Minibinder substitutions against a MarR family regulator

A binder at this site had to cover nonpolar side chains while accommodating the acidic and basic groups around them, which are costly to remove from water. The site lay on helices of a MarR family DNA-binding transcriptional regulator from the Terrabacteria group, and the binder was a helical miniprotein of 75 residues. All structures and outcomes here were computed, with no affinity measurements behind them.

Target sequence: MPNQNLTKSLYEQLANFRYKLRVFIHFSENAAREVGLTPQQHQLMLVIQGYPGRDYATISEVAEKLRITHHACVGLVSRCEKSNLIRRRPNPEDARSVLIALTDKGTELLGLLSDVHLKQLQDLQIDLTSFEVTHQSVRSNSKD

Starting binder: NKRRPGQTAAEYAEEERDLLRTIRMFAPVVQEPFSRELRALARRLEAGGDVAEVRAESRAVLARAVDDRRRQRRQ

Computed backbone of the complex, before any changes:
């Protein structure tokens, strides 16, 4: 098989995808700062609230999703806790770990940010159902 | 009401465009009266308003909008 890495059309699609990502990320960082969050605080809150199957997580689970060290994650969690965005509670299933979840303030801030991010995805024509075509194209028909 | 020390005119203009875009994106997703306040800030920025002042006021509006959402949710 000839090693045809990319065609012109594929180059255009990849370049456009990267452009949309840069625009989205740039917007996302600006939006977070406008509500008084660093981008890292925003991502921490999103990982917690968006954790598969629940709206809480351990610090180790969040650190893995963020691709940072456990130590760095503890520091970030502490900053968010001081800002009343996240609260810690004991893990009844494992005394060696701590559960973290959003406060009411954190939930409302993340809700506002999530609303504006959805609008930006729509404006950039990033169709989440297009991504679902590679996994399951029937989601929008079966859930509502 | 002007460029920060060391900031070029191009950098200031980019910051202005970013802020305007951000305010316009938040306005339709927040409740009244905060949506109306954000739209007024966007118009002020378009008319040549100071970027630092508009940013500070925009942040204050968004903070109040979040506090209002919290009160609504508690009910």
């Amino acid at each position: 098989m000839p090693n045809q890495n990319l065609t012109k059309s594929l180059y255009e699609q990849l370049a456009n995808f990267r452009y949309k990502l840069r625009v989205f990320i740039h917007f996302s960082e600006n939006a977070a700062r406008e509500v008084g969050l660093t981008p890292q605080q925003h991502q921490l809150m999103l990982v917690i609230q968006g954790y598969p199957g629940r709206d809480y997580a351990t610090i180790s689970e969040v650190a893995e999703k963020l691709r940072i060290t456990h130590h760095a994650c503890v520091g970030l969690v502490s900053r968010c806790e001081k800002s009343n965005l996240i609260r810690r509670r004991p893990n009844p299933e494992d005394a060696r770990s701590v559960l973290i979840a959003l406060t009411d303030k954190g939930t409302e801030l993340l809700g506002l940010l999530s609303d504006v991010h959805l609008k930006q995805l729509q404006d950039l024509q990033i169709d989440l159902t297009s991504f679902e075509v590679t996994h399951q194209s029937v989601r929008s028909n079966s859930k509502d | 009401n002007k460029r920060r020390p060391g900031q070029t005119a191009a950098e200031y203009a980019e910051e202005e465009r970013d802020l305007l875009r951000t305010i316009r994106m938040f306005a339709p997703v927040v409740q009244e009266p905060f949506s109306r306040e954000l739209r007024a800030l966007a118009r002020r920025l378009e008319a040549g308003g100071d970027v630092a002042e508009v940013r500070a006021e925009s942040r204050a509006v968004l903070a109040r909008a979040v506090d209002d959402r919290r009160r609504q949710r508690r009910q």

Each step applied substitutions to the best design so far and was judged against it.

1. V29R+V66W replaced two binder valines: Val29 in helix 1, which touched target Asp115, and Val66 in helix 3, which lay against target Glu108 and Leu109. The result was a predicted loss, and the starting design was retained. Arg29 formed a salt bridge with target Asp115 and reached Val116 and Lys119, while Trp66 kept only Leu109. Binder Pro28, Val30 and Arg55 all lost contacts, suggesting that the added bulk shifted the binder.

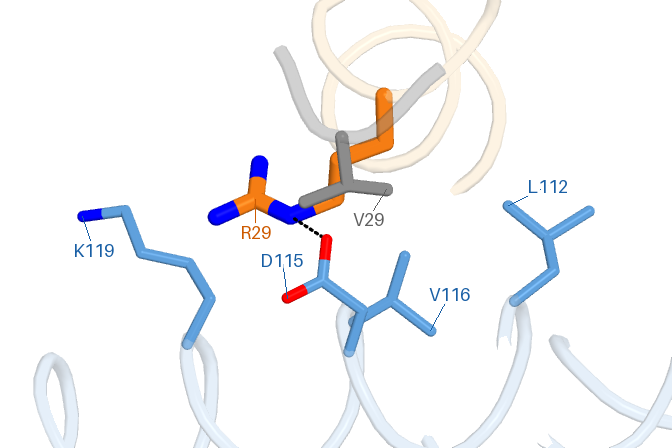
V29R beside target Leu112, Asp115, Val116 and Lys119, with the old side chain gray, the new one orange and target residues blue. Only one of the repeated predictions is pictured each time, with dashes for its possible hydrogen bonds; some don't hold up in repeat predictions, and the text doesn't count them.

2. D18R+F26I altered helix 1, where Asp18 hydrogen-bonded to target His26 and Phe26 sat among target Ala31, Val35, Leu112 and Val116. The modelled interface deteriorated sharply, and the pair was dropped. Arg18 only grazed target Asn30, and Ile26 retained Val116 alone. Isoleucine probably could not span the nonpolar patch as the ring had, although the lost hydrogen bond may also have mattered.

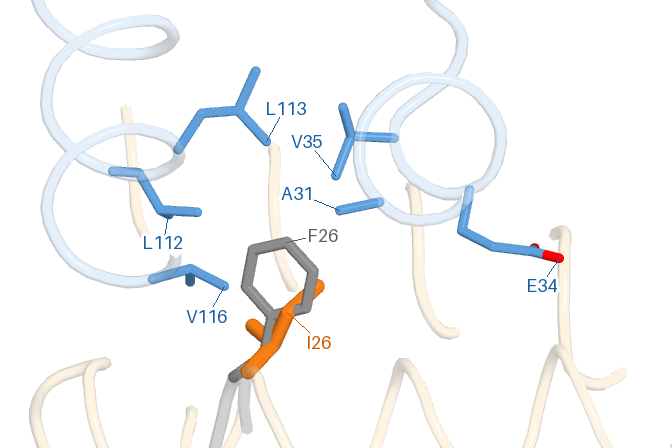
F26I among target Ala31, Val35, Leu112 and Val116.

3. D18T+L62R changed Asp18, the partner of target His26, and Leu62 in helix 3, which rested on target Glu34 and Val35. The variant was far less likely to bind, by the model, and was set aside. It could not be placed reliably, so its contacts were unknown. Putting a charge beside a nonpolar patch was one plausible cost, and removing the aspartate another.

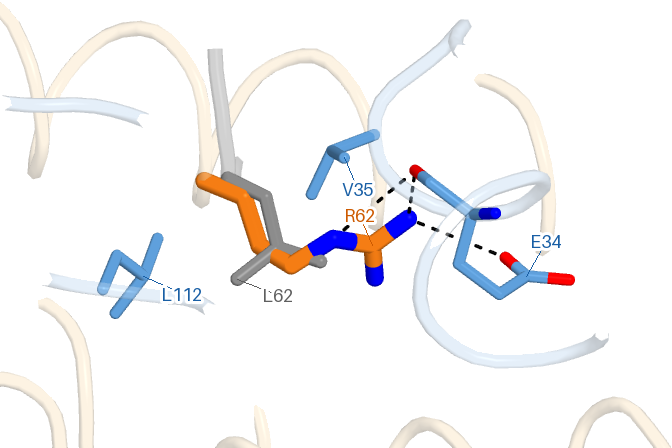
L62R near target Glu34, Val35 and Leu112.

4. R59A+R74L removed two helix 3 arginines: Arg59 lay along target Glu34 in a salt bridge, and Arg74 skimmed target Asp104. The pair was predicted to be tolerated but, offering no gain, was not kept. Ala59 and Leu74 made only marginal contact with those acids. The bridge seemed dispensable, perhaps because binder Arg55 still paired with the same glutamate.

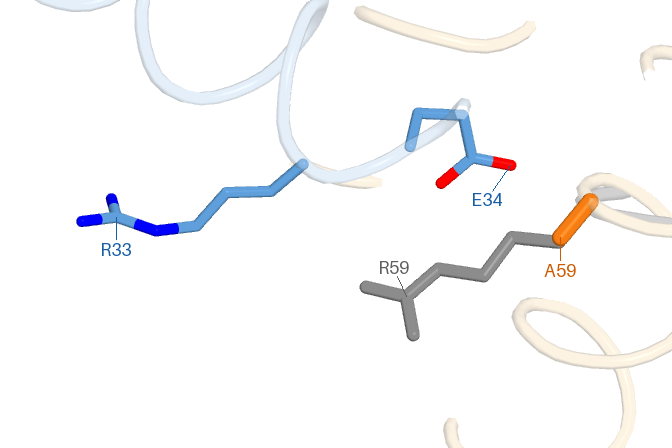
R59A beside target Arg33 and Glu34.

5. T22M+R59Y exchanged two neighbours of target Glu34, Thr22 in helix 1 and the salt-bridging Arg59. A large predicted loss ruled the pair out. No dependable bound arrangement emerged to explain it. Crowding by the longer methionine or the rigid ring was possible, since losing the arginine had been harmless in step 4.

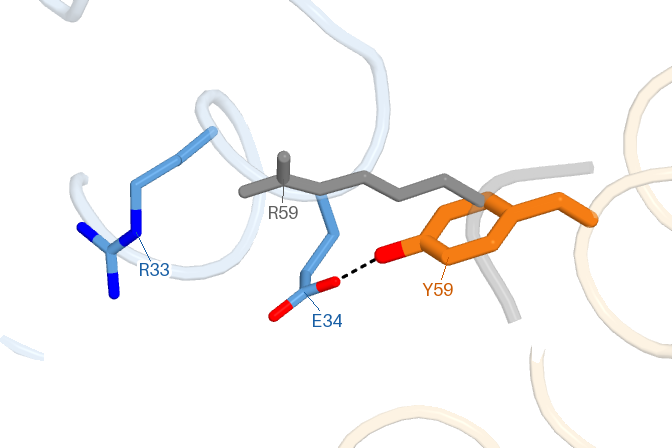
R59Y beside target Arg33 and Glu34.

6. L19I+R55M changed Leu19 in helix 1, which scarcely reached target Glu34, and Arg55 in helix 3, which formed a salt bridge with it. Predicted affinity stayed about level, and neither substitution was adopted. Ile19 and Met55 only brushed the glutamate. Together with step 4, this suggested that either arginine could be spared while the other remained.

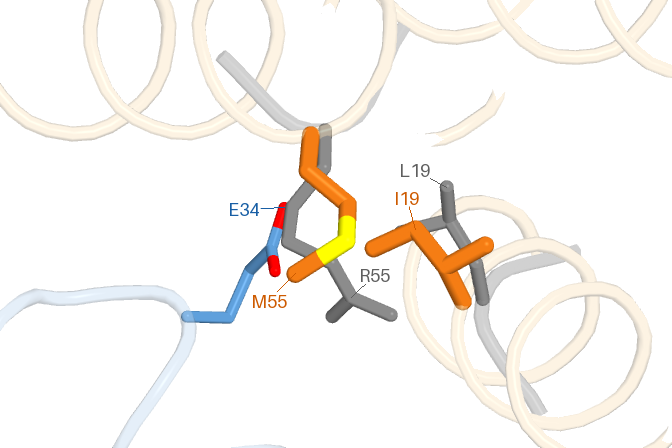
R55M and L19I around target Glu34.

7. L19K+V66W replaced Leu19, at the fringe of target Glu34, and Val66, against target Glu108 and Leu109. The combination was expected to reduce affinity greatly and was discarded. Lys19 hardly engaged the glutamate, Trp66 met target Lys105 and Leu109, and binder Val30, Arg55 and Leu62 lost contacts. The resemblance to step 1 pointed to tryptophan being too large here, though it was never tested alone.

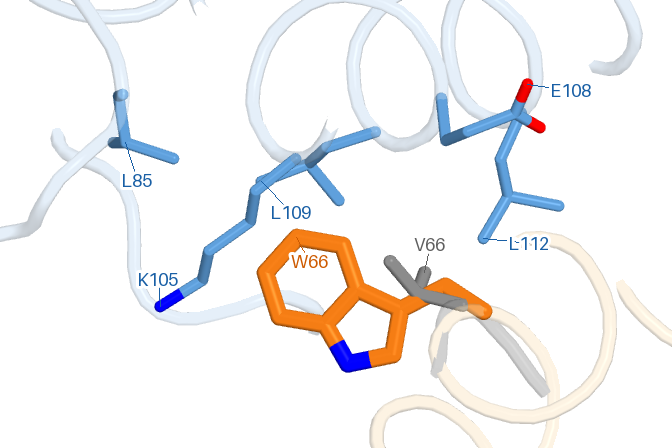
V66W among target Lys105, Glu108, Leu109 and Leu112.

8. L19R+F26Y altered the same peripheral leucine and Phe26, whose ring lay on target Ala31, Val35, Leu112 and Val116. The pair was predicted to be damaging, so the start stood. Tyr26 kept those contacts, added target Glu34 and hydrogen-bonded to the Ala31 backbone. Arg19 gained a salt bridge to Glu34 as binder Arg55 lost its own. The bridges may simply have traded places, and the hydrogen bond may not have repaid the burial of a hydroxyl.

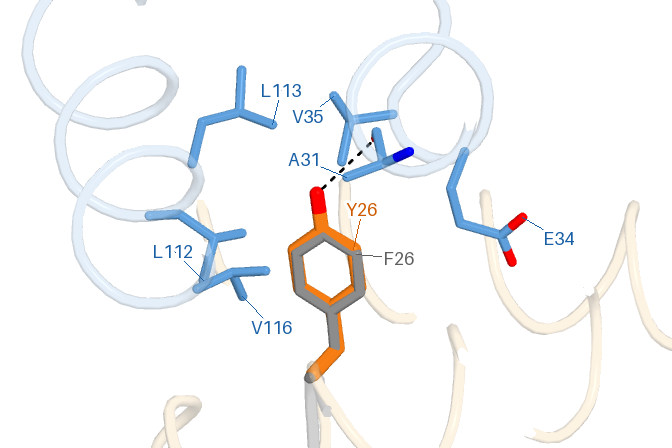
F26Y among target Ala31, Glu34, Val35, Leu112 and Val116.

9. F26I+L62Q changed Phe26, on the nonpolar patch, and Leu62, which shared target Val35 with it and also touched Glu34. The predicted loss was large, and the variant was rejected. Its placement was too uncertain to assign contacts. A smaller side chain and a more polar one probably left the patch poorly covered, consistent with steps 2 and 3.

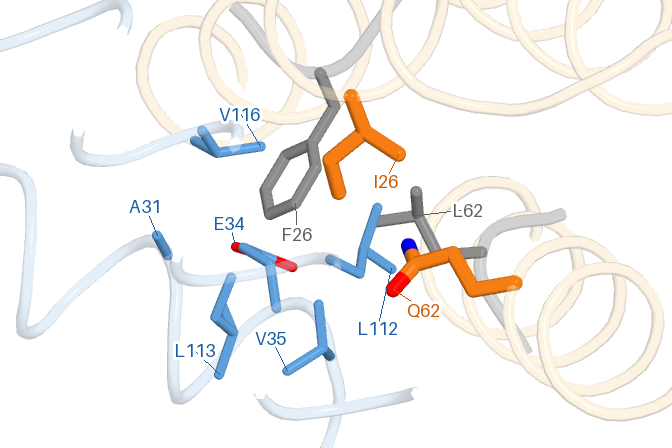
F26I and L62Q near target Ala31, Glu34, Val35, Leu112 and Val116.

10. T22I+R70V replaced Thr22, next to target Glu34, and Arg70 in helix 3, which lay against target Lys105 and Glu108. The modelled interface improved, making this the best design so far. Ile22 touched target Phe27, Asn30, Ala31 and Glu34, and Val70 added target Asp104 to the arginine's contacts. Binder Arg73 gained a salt bridge to Asp104, while Arg69 lost its bridge to target Asp115. Broader packing or less positive charge beside Lys105 could have been responsible.

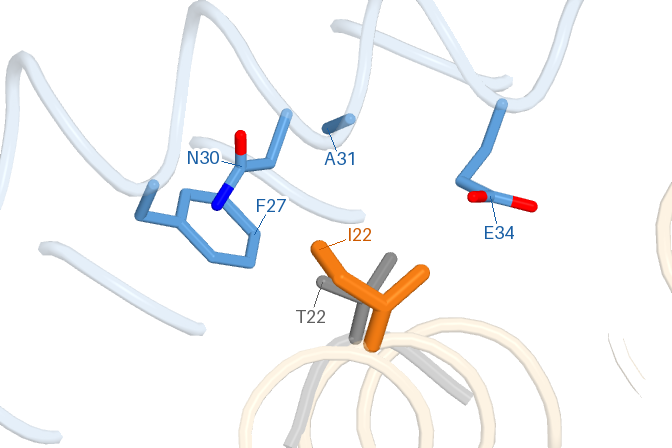
T22I beside target Phe27, Asn30, Ala31 and Glu34.

11. F26M+R69L exchanged Phe26, still on the nonpolar patch, and Arg69 in helix 3, now resting on target Glu108 and Leu112. By the model, this variant was less likely to bind, and it was not retained. Met26 reached the same residues as the ring, but Leu69 kept only Glu108, and binder Pro28 and Leu62 lost contacts. A flexible methionine may have fitted less firmly, or leucine may have lacked the arginine's reach and charge.

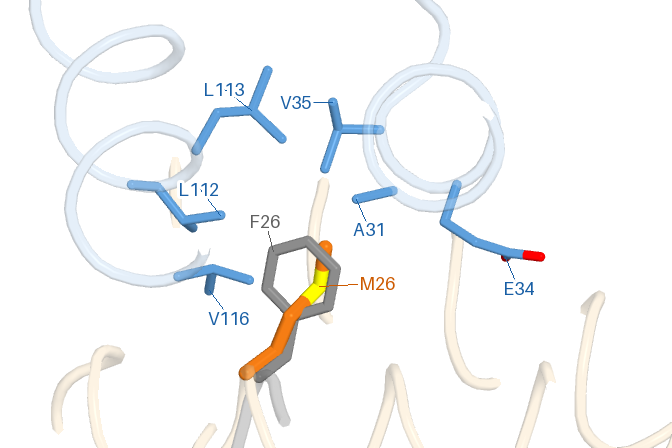
F26M among target Ala31, Val35, Leu112 and Val116.

12. M25K+R55H changed Met25 in helix 1, which touched target Phe27, Lys119 and Gln120, and Arg55, paired with target Glu34. Expected affinity was essentially unchanged, so the step 10 design stayed. Lys25 kept Phe27, hydrogen-bonded to Gln120 and bridged to target Asp123, while His55 hydrogen-bonded to Glu34. Binder Arg69 regained its bridge to target Asp115. The new polar contacts apparently just balanced what was given up.

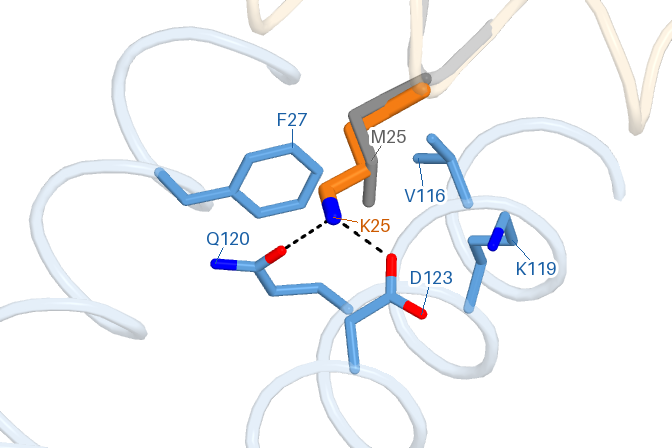
M25K near target Phe27, Lys119, Gln120 and Asp123.

13. R24Q+R69W replaced Arg24 in helix 1, which had no lasting contact, and Arg69, against target Glu108 and Leu112. The modelled interface deteriorated, and both substitutions were dropped. Gln24 stayed clear of the target, Trp69 touched only Glu108, and binder Val66 lost target Leu109. A new bridge from binder Arg21 to target Asp123 did not compensate. Position 69 seemed the likelier cause, having lost its charge and its Leu112 contact as in step 11.

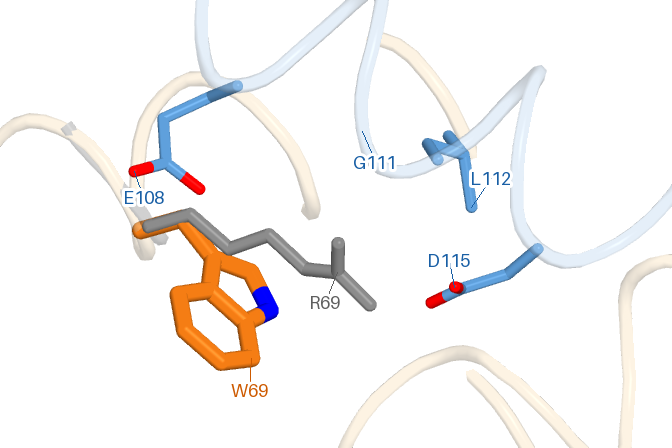
R69W near target Glu108, Gly111, Leu112 and Asp115.

14. R59K+R74E altered Arg59 and Arg74, then in salt bridges with target Glu34 and Asp104 respectively. The change was predicted to be neutral and was not carried forward. Lys59 touched Glu34 without bridging, and Glu74 sat near the like-charged Asp104. Water around the binder's C-terminal end may have softened that repulsion.

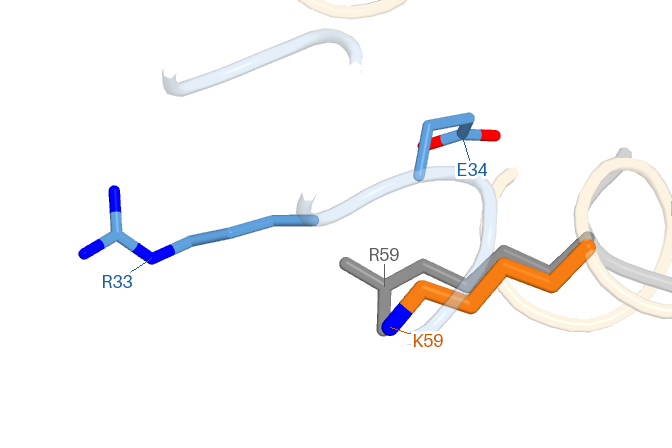
R59K beside target Arg33 and Glu34.

15. R21H+I22T changed Arg21 in helix 1, which had no persistent partner, and reverted Ile22, which touched target Phe27, Asn30, Ala31 and Glu34. A predicted gain made this the best design so far. His21 settled against Phe27, while Thr22 kept only Glu34. Contact between the rings may have outweighed the lost packing, and isoleucine was evidently not essential.

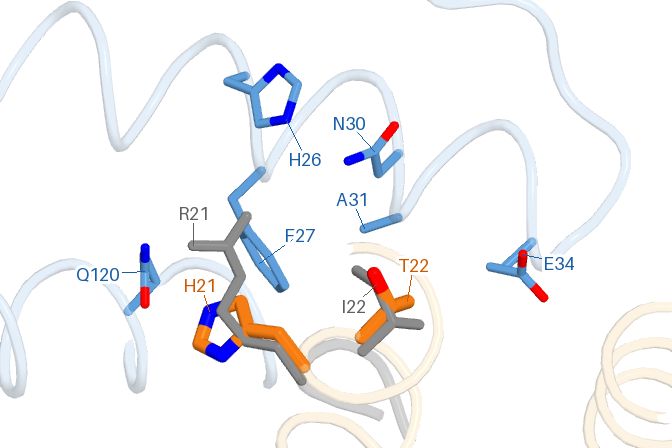
I22T and R21H near target Phe27, Asn30, Ala31 and Glu34.

16. Q31R+A65V replaced binder Gln31 in a loop and Ala65 in helix 3, neither in regular contact with the target. The pair was expected to enhance affinity and was carried forward. Val65 reached target Leu112, whereas Arg31 found no partner. Binder Val29 gained target Lys119, although binder Val30 lost Leu112 and Ser58 lost a hydrogen bond to target Glu34. Valine plausibly filled a gap, but distant attraction between the arginine and the target's acids could also have helped.

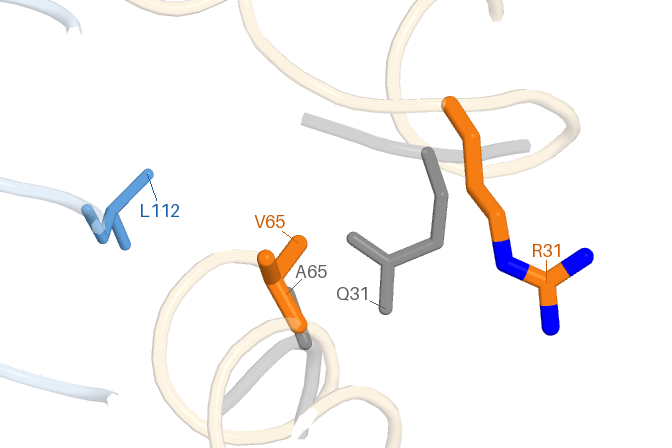
A65V and Q31R with target Leu112.

17. R59M+V70I changed Arg59, bridged to target Glu34, and Val70, against target Asp104, Lys105 and Glu108. The model showed no clear shift in affinity, leaving the step 16 design in place. Met59 still touched Glu34 and Ile70 kept the valine's partners, while binder Ser58 regained its hydrogen bond and Arg73 shifted its packing to target Thr107. Either branched nonpolar side chain appeared to suit position 70.

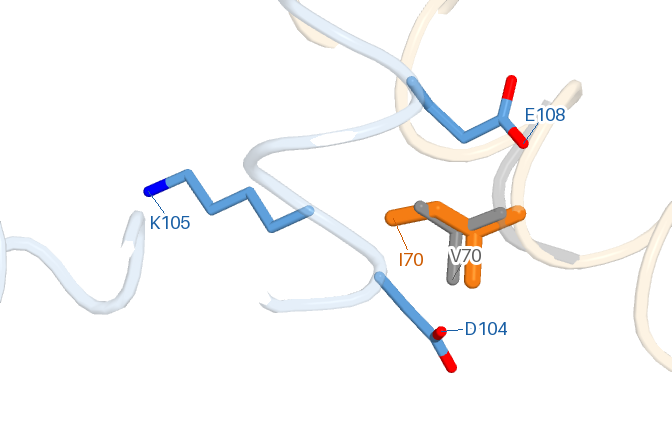
V70I beside target Asp104, Lys105 and Glu108.

18. V70N+R73H replaced Val70, on target Asp104, Lys105 and Glu108, and Arg73 in helix 3, which bridged to both acids. The pair was predicted to be damaging and was not kept. Asn70 touched only Asp104, and His73 lay against Glu108 with a hydrogen bond. Reduced packing and the loss of the salt bridges were both plausible causes.

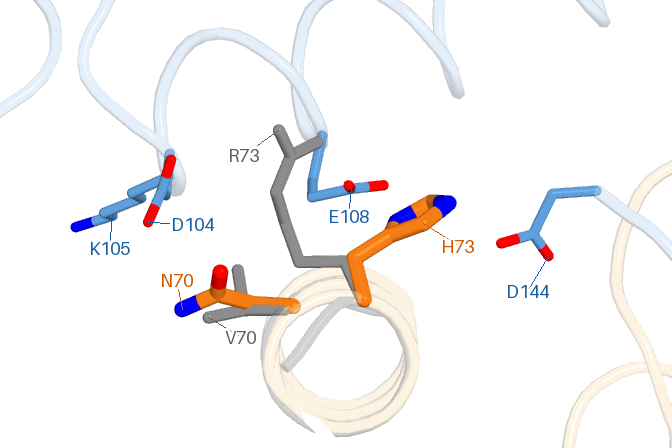
R73H and V70N near target Asp104, Lys105 and Glu108, with the old binder overlaid on the new pose.

The best design overall came from step 16 and differed from the start by R21H+Q31R+A65V+R70V. It showed a large predicted gain over the start, and its interface was modelled with confidence.

Final binder: NKRRPGQTAAEYAEEERDLLHTIRMFAPVVREPFSRELRALARRLEAGGDVAEVRAESRAVLARVVDDRVRQRRQ

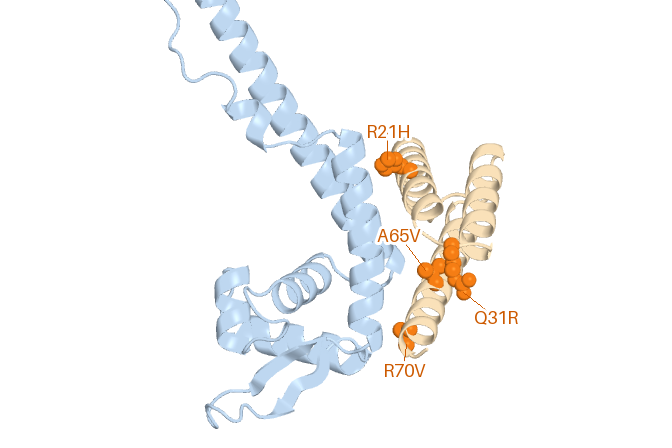
The whole final complex, with the target pale blue, the binder pale orange and side chains that differ from the start as orange spheres.

Because substitutions came in pairs, preferences at single positions remained inferences. The predictions favored a nonpolar centre, with binder Phe26 spanning target Ala31, Val35, Leu112 and Val116, supported by binder Leu62 and compact valines at 65 and 66. Around it they favored histidine at 21 against target Phe27, aspartate at 18 for target His26, valine or isoleucine at 70, and arginines at 69 and 73 facing target Asp104, Glu108 and Asp115. Binder positions 25, 55, 59 and 74 were more permissive. The predictions disfavored variants that replaced Phe26, put a polar or charged group at 62, or added bulk as Trp66, Trp69 or Met22 with Tyr59, and an extra salt bridge was no assurance of a predicted gain.